Q: The target is a bacterial DUF5615 domain-containing protein.

Target sequence: MKILVDVNLTPRWVGFLGEHGLVAVHWSSLGALNAKDEELLEAAIRGEYVLLTHDQDMGTLLALKQTTQPSVVLLRTSDLRPEVVGPKLVSILNDLREDLQAGALVVVEDERIRLRRLPI

Starting minibinder: YKRNKPYEELSEEERRRIADEFWRDMYEPEPGTLALTWKEFNRFFGEGKRAEWRRLRDEAARRQ

Computed backbone of the complex, before any changes:
Amino acid sequence: MKILVDVNLTPRWVGFLGEHGLVAVHWSSLGALNAKDEELLEAAIRGEYVLLTHDQDMGTLLALKQTTQPSVVLLRTSDLRPEVVGPKLVSILNDLREDLQAGALVVVEDERIRLRRLPI
Amino acid sequence: YKRNKPYEELSEEERRRIADEFWRDMYEPEPGTLALTWKEFNRFFGEGKRAEWRRLRDEAARRQ
């Protein structure tokens, strides 16, 4: 399982996830910073990434396109810093590895987690 | 969001409607969406109940 970090999240996520044994790349190392959301989704499919994002529009595209990939983890917590939400996110990625490999949208909130299997 | 029309054939109005319905359903009690507190979630993975988790997830997916 590899993680693609959306352009709008800090590149520090790559180092943080790596320190916790998770392979990740930031979009800035793969493409243009002004890329459309559809381009990120397509890259995640081709590279077999789980897409990590704060952008609700990524979930909207999954609903509109009815695809079975990529899995998307949507961070909707009040704090997006790796040192704050990171330990929780690492637990989620490890616990839901099977679900994320099969195709899922996971929404991470301060108090709750929501999951829906793809296609949504 | 099940429909017979492919993405490329959706009008802007249809796209907006589907998006609104999806996000409403994602945040409301719906059979296809699992919504768990952190305590509930951690019971499955911290207490060795992965088989129970798989059954719950598969049941929710069948209701989508």
């Amino acid at each position: 399982m590899k993680i693609l970090v959306d352009v709008n999240l800090t590149p520090r996520w790559v180092g943080f996830l790596g320190e916790h044994g998770l392979v990740a790349v930031h979009w800035s190392s793969l493409g243009a910073l002004n890329a459309k959301d559809e381009e990120l989704l397509e890259a995640a499919i081709r590279g077999e990434y789980v897409l990590l994002t704060h952008d609700q529009d990524m979930g909207t595209l999954l609903a509109l396109k009815q695809t079975t990939q990529p899995s998307v983890v949507l961070l909707r917590t009040s704090d997006l810093r790796p040192e704050v939400v990171g330990p929780k996110l690492v637990s989620i990625l490890n616990d839901l590895r099977e679900d994320l490999q099969a195709g899922a949208l996971v929404v991470v909130e301060d108090e709750r987690i929501r999951l829906r299997r793809l296609p949504i | 969001y099940k429909r017979n029309k492919p993405y490329e054939e959706l009008s802007e109005e249809e796209r907006r409607r589907i998006a609104d319905e999806f996000w409403r359903d994602m945040y409301e009690p719906e059979p296809g969406t699992l919504a768990l507190t952190w305590k509930e979630f951690n019971r499955f993975f911290g207490e060795g109940k992965r088989a129970e988790w798989r059954r719950l997830r598969d049941e929710a997916a069948r209701r989508q």

All structures and effects of sequence changes here are computed predictions, not measurements.

What does R50Y, in the binder's third helix, do?

A: It scores far below the start. Binder R50 forms a salt bridge with target D95 and hydrogen-bonds to its backbone. The tyrosine design cannot be placed reliably, so the lost charge pairing is only a likely cause.

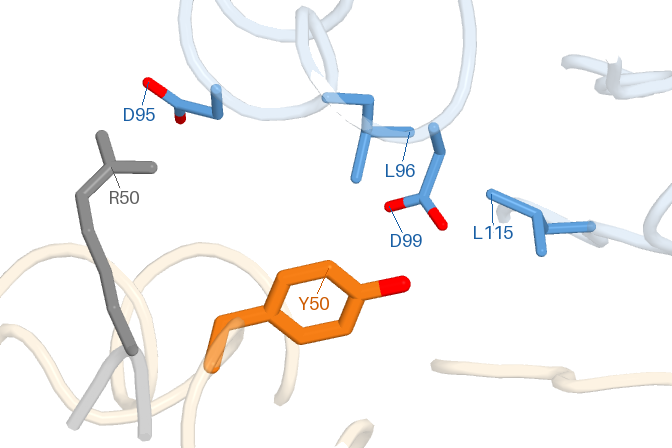
R50Y near target D95 and L96, with the old side chain gray, the new one orange and target residues blue. Here and below, any dashes link polar atoms that lie close in one sampled model; the discussion ignores those that don't recur across predictions.

Q: What about Y27F, in the first helix?

A: The predicted effect is neutral, and the start remains the running best. Either ring rests against target V107 and R114, suggesting that the hydroxyl adds little here.

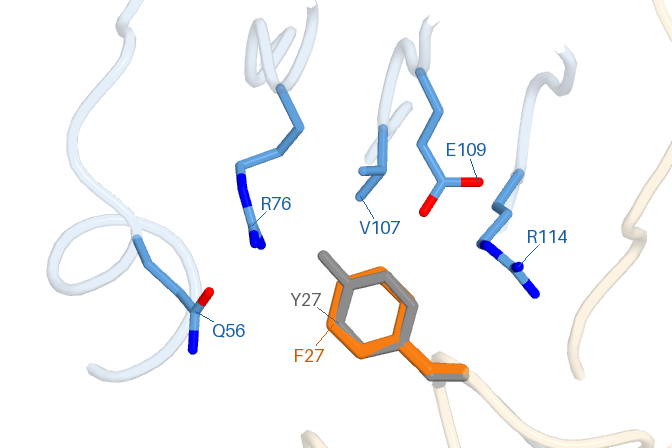
Y27F near target V107 and R114.

Q: And Y7F/F22S, in the opening loop and first helix?

A: The pair's predicted effect is strongly negative. Binder Y7 hydrogen-bonds to target E38 and touches L64 and K65, while binder F22 lies against target A63, L105 and I120. With one's hydroxyl and the other's ring gone, no dependable arrangement emerges, and neither change can be blamed alone.

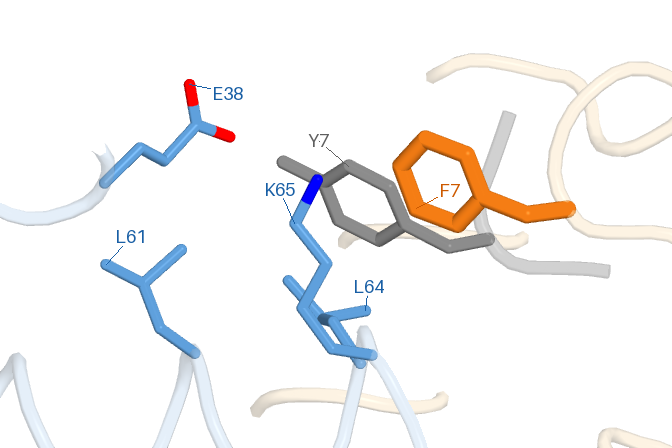
Y7F near target E38, L64 and K65.

Q: How does F41Y, in the second helix, fare?

A: It scores above the start and becomes the running best. The ring keeps its contacts with target D95, L96 and I113 and adds a hydrogen bond to D95. Tyrosine seems suited to this boundary between nonpolar and acidic surface.

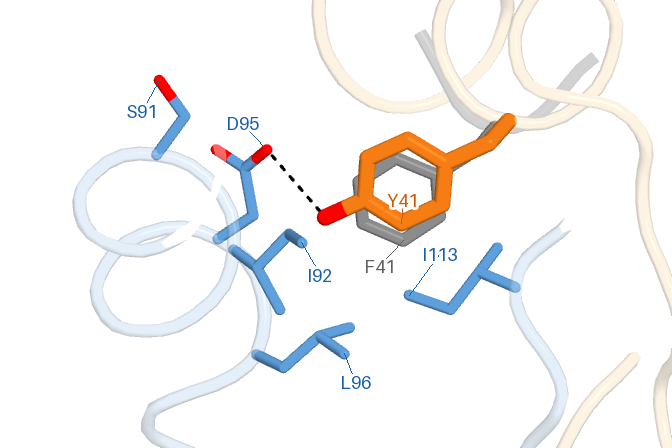
F41Y near target D95, L96 and I113.

Q: What about the same swap a turn along, F45Y?

A: This design falls far below the running best. Binder F45 lies against target D95 and L96, but with tyrosine the binder's placement is uncertain. There may be no room for a hydroxyl, though the contacts don't establish that.

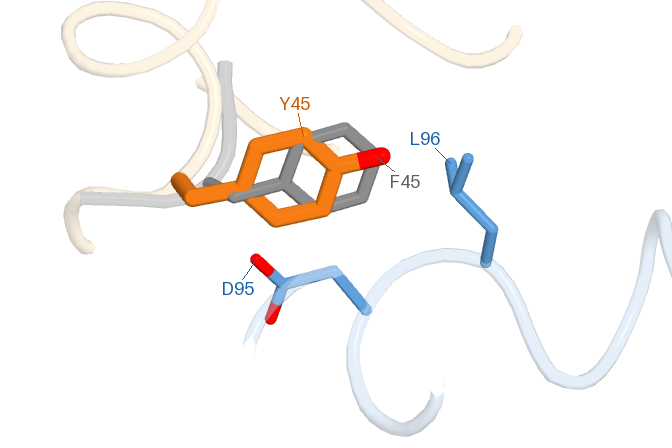
F45Y near target D95 and L96.

Q: What happens with Y27F/Q64I, which also alters the binder's C-terminus?

A: The predicted effect is large and negative, with no reliable docking. Binder Y27 had touched target R114, while binder Q64 lay against target R116 and R117 and hydrogen-bonded to the backbone of R117 and P119. Isoleucine's side chain cannot make such bonds. Since Y27F was neutral earlier, suspicion falls on Q64I, though it is not tested alone.

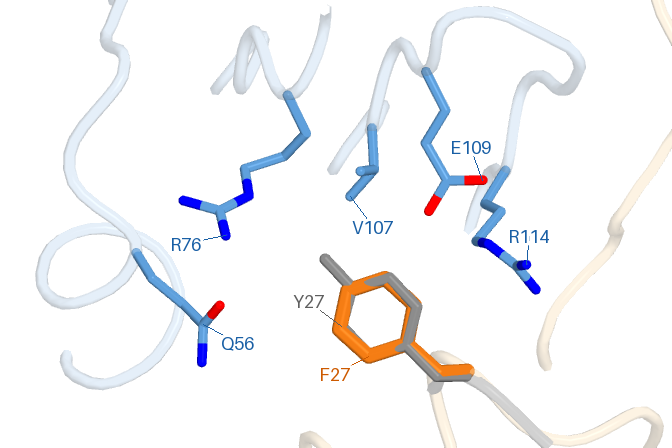
Y27F, from Y27F/Q64I, near target V107 and R114.

Q: And L36E, in the binder's strand?

A: It scores far below the running best. Binder L36 pairs backbone to backbone with target I113, whereas the glutamate design has no trustworthy placement. A charged side chain less suited to strands may unsettle that pairing.

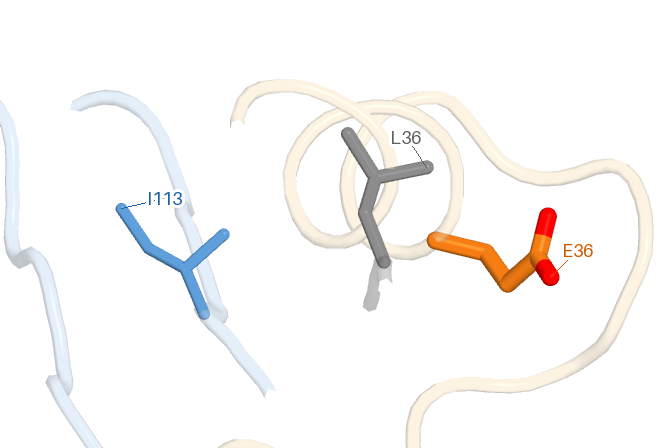
L36E near target I113, with the variant laid onto the earlier design's pose.

Q: How does L36V compare?

A: It comes out about level with the running best and is not kept. Valine, nonpolar and comfortable in strands, preserves the backbone bond to target I113. Binder Y41 gains contact with target I92, while binder A35 and W53 lose some packing.

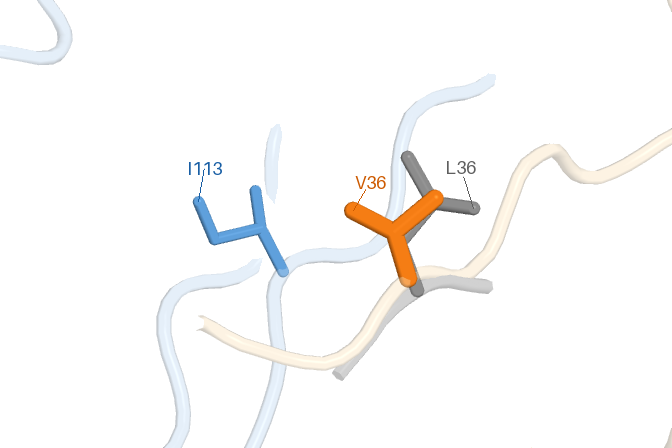
L36V near target I113.

Q: What does R3H do in the opening loop?

A: Its predicted effect is strongly positive, and it joins F41Y in the running best. Arginine hydrogen-bonds to the backbone of target A63 and L64. Histidine keeps the L64 bond, adds one to Q66 and nestles against both. Binder Y1 also gains a backbone bond with target A63, and binder L10 reaches target L64, so the compact ring may seat the whole loop better.

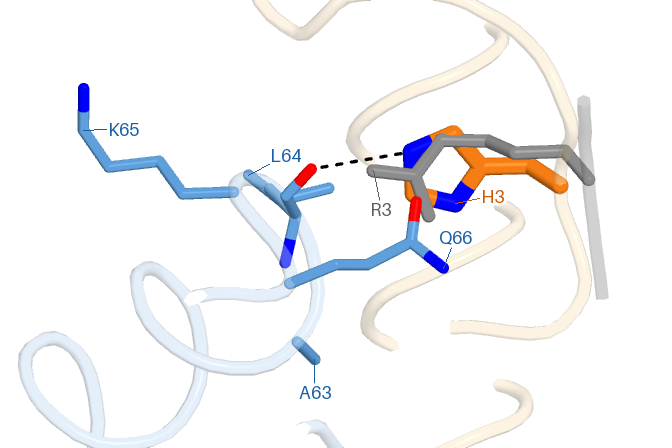
R3H near target A63, L64 and Q66.

Q: And L34F, back in the strand?

A: That scores below the running best. The backbone bond to target L115 survives, but leucine's packing against that residue is lost. The rigid ring apparently fits this spot less well.

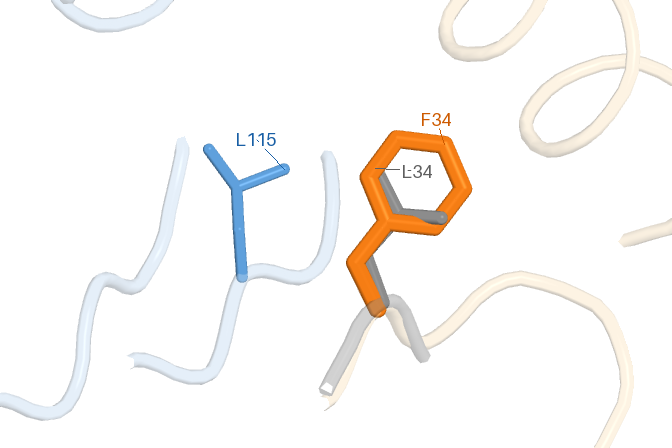
L34F near target L115.

Q: What about H3L?

A: The predicted effect is strongly negative, so histidine stays. Leucine still touches target L64 but loses the hydrogen bonds to L64 and Q66. Binder Y1 and L10 also give up their recent gains, and new contacts elsewhere don't compensate. Nonpolar contact alone seems insufficient here.

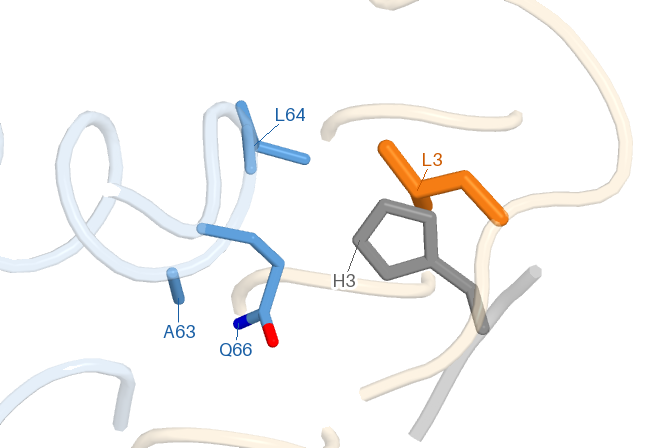
H3L near target A63, L64 and Q66.

Q: How does F45R fare in the second helix?

A: It lands below the running best. Arginine forms a salt bridge with target D95 but lacks phenylalanine's contact with L96, which binder Y41 loses too. Together with F45Y, this suggests that the position prefers a wholly nonpolar side chain.

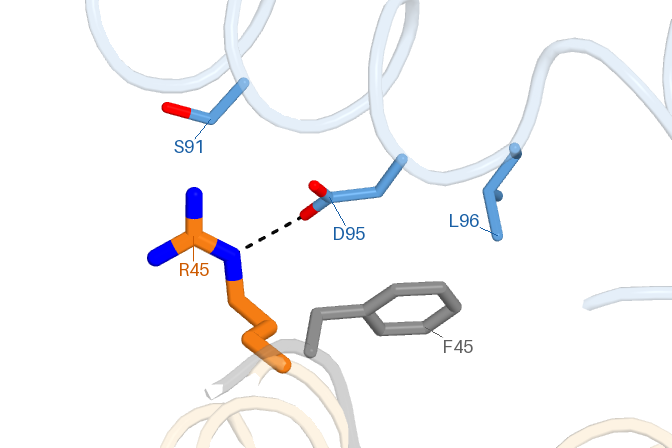
F45R near target D95 and L96.

Q: And R15K, in the first helix?

A: The prediction is essentially unchanged, and arginine stays. Both residues lean on target L64, probably through the hydrocarbon stretch they have in common.

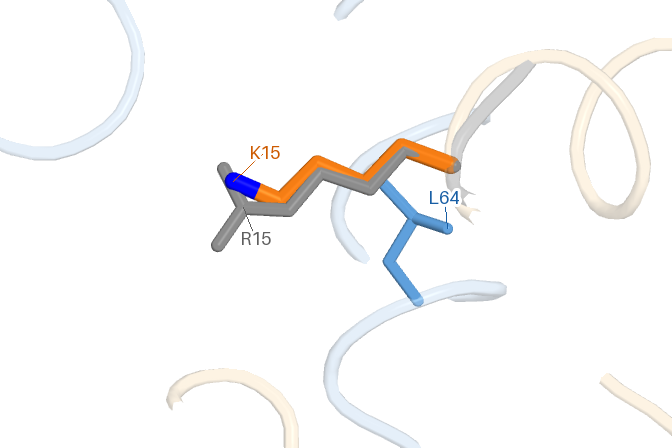
R15K near target L64.

Q: What does Y1P do at the N-terminus?

A: It has a negative predicted effect. Tyrosine touches target A63 and I120 and shares a backbone hydrogen bond with A63. Proline meets only target Q66, and binder L10 loses target L64. Its small, constrained ring may shift the loop.

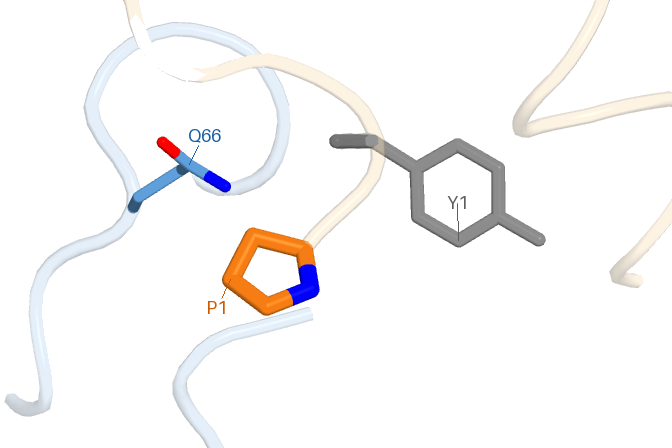
Y1P near target Q66, with the old binder laid onto the new pose.

Q: What about P29D, in the loop after the first helix?

A: It scores above the running best and is carried forward. Proline has no consistent contact with the target, whereas aspartate forms salt bridges with target R112 and R114. Binder F22 also reaches target R116, and binder Y27 hydrogen-bonds to target Q56. A negative charge plausibly complements this arginine-rich strand.

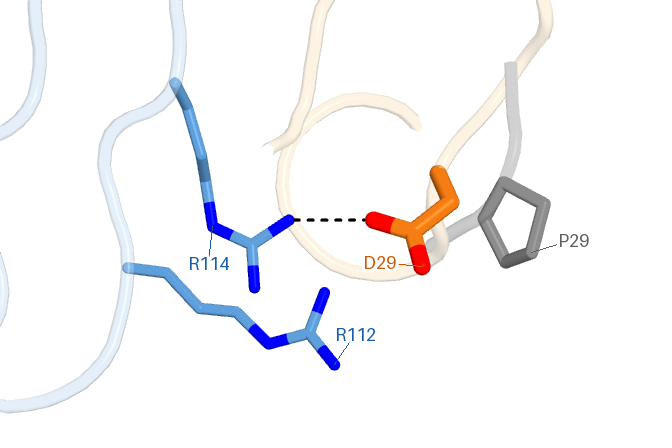
P29D near target R112 and R114.

Q: And G46R/W53Y, in the second and third helices?

A: The predicted effect is positive, and both enter the running best. Glycine has no lasting contact, but binder R46 forms a salt bridge with target D95. Binder Y53, like tryptophan, touches target L96 and hydrogen-bonds to D99. Meanwhile, binder R50 loses its bond to the backbone of target D95, and binder R54 its salt bridge with target E98. The new charge pair may help, but neither change is isolated.

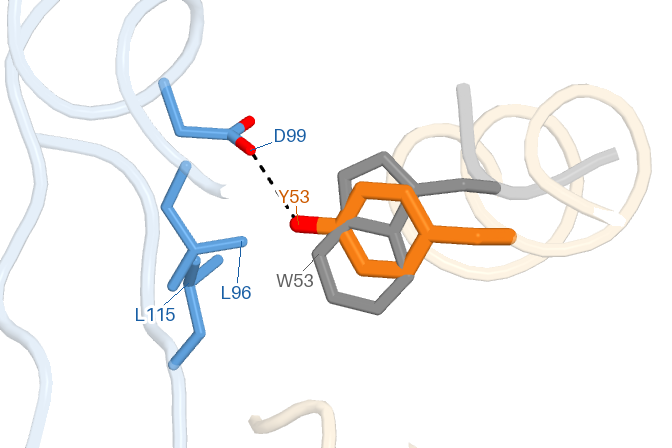
W53Y near target L96, D99 and L115.

Q: What happens with Y53N?

A: The design scores far below the running best. Asparagine keeps neither the packing on target L96 nor the bond to D99, and binder R50 and R57 lose their salt bridges with target D95 and D99. It is probably too short to span a gap that tyrosine and tryptophan both bridge.

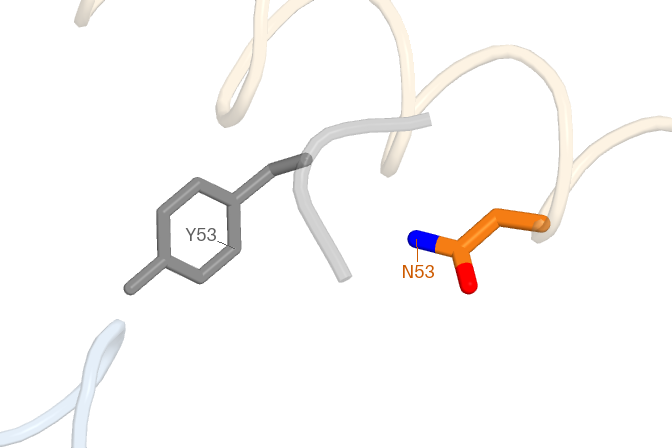
Y53N, with the old binder laid onto the new pose and no target residue close enough to draw.

Q: How about M26F, in the first helix?

A: It roughly ties with the running best, so methionine stays. Phenylalanine covers the same target residues, L105, V107, R114 and R116, although a backbone hydrogen bond to R114 disappears and binder W23 loses target L74. The patch seems to accept either nonpolar shape.

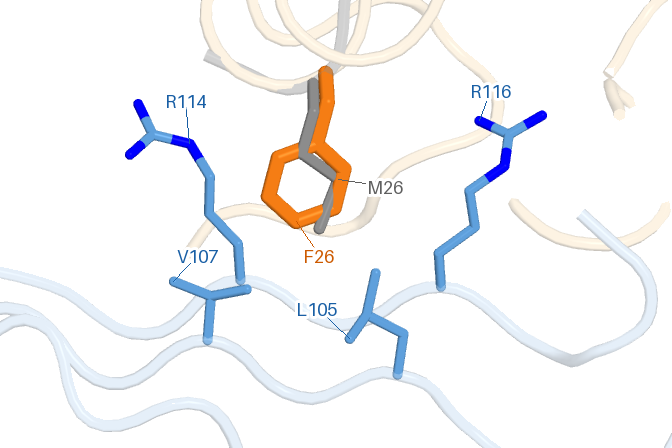
M26F near target L105, V107, R114 and R116.

Q: Which design is best overall?

A: The one carrying R3H/P29D/F41Y/G46R/W53Y. It scores far above the start, and its interface is predicted with confidence.

Final sequence: YKHNKPYEELSEEERRRIADEFWRDMYEDEPGTLALTWKEYNRFFREGKRAEYRRLRDEAARRQ

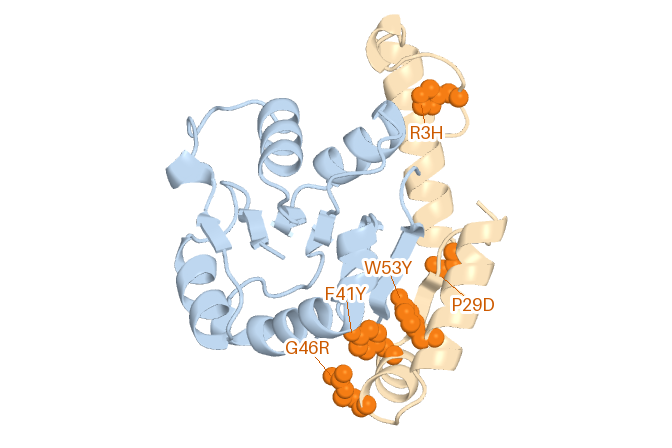
The whole final complex, with the target pale blue, the binder pale orange and side chains that differ from the start as orange spheres.

Q: What does this target want from a binder?

A: The predictions favor a binder strand paired with target I113 and L115, with leucine at binder position 34 and leucine or valine at 36. Nearby, they favor acidic residues facing the target's arginines: in the final model, binder D29, E30 and D58 meet target R114, R116 and R117, respectively.

Around target D95, L96 and D99, they favor aromatic rings flanked by positive charges. On the binder, that means tyrosine at 41, phenylalanine at 45 and a hydrogen-bonding aromatic at 53, alongside R46, R50 and R57.

Around target A63 to Q66, they favor binder Y1 and H3, which combine packing with hydrogen bonds. Binder F22, W23, M26 and W38 supply broad packing, though only position 26 is varied alone. Conservative swaps at binder positions 15, 26 and 27 make little difference.

The predictions disfavor tyrosine at binder position 50, tyrosine or arginine at 45, glutamate at 36, phenylalanine at 34, a short side chain at 53, leucine at 3 and proline at 1, as well as the pairs Y7F/F22S and Y27F/Q64I. Overall, they favor new polar contacts that leave the existing packing in place.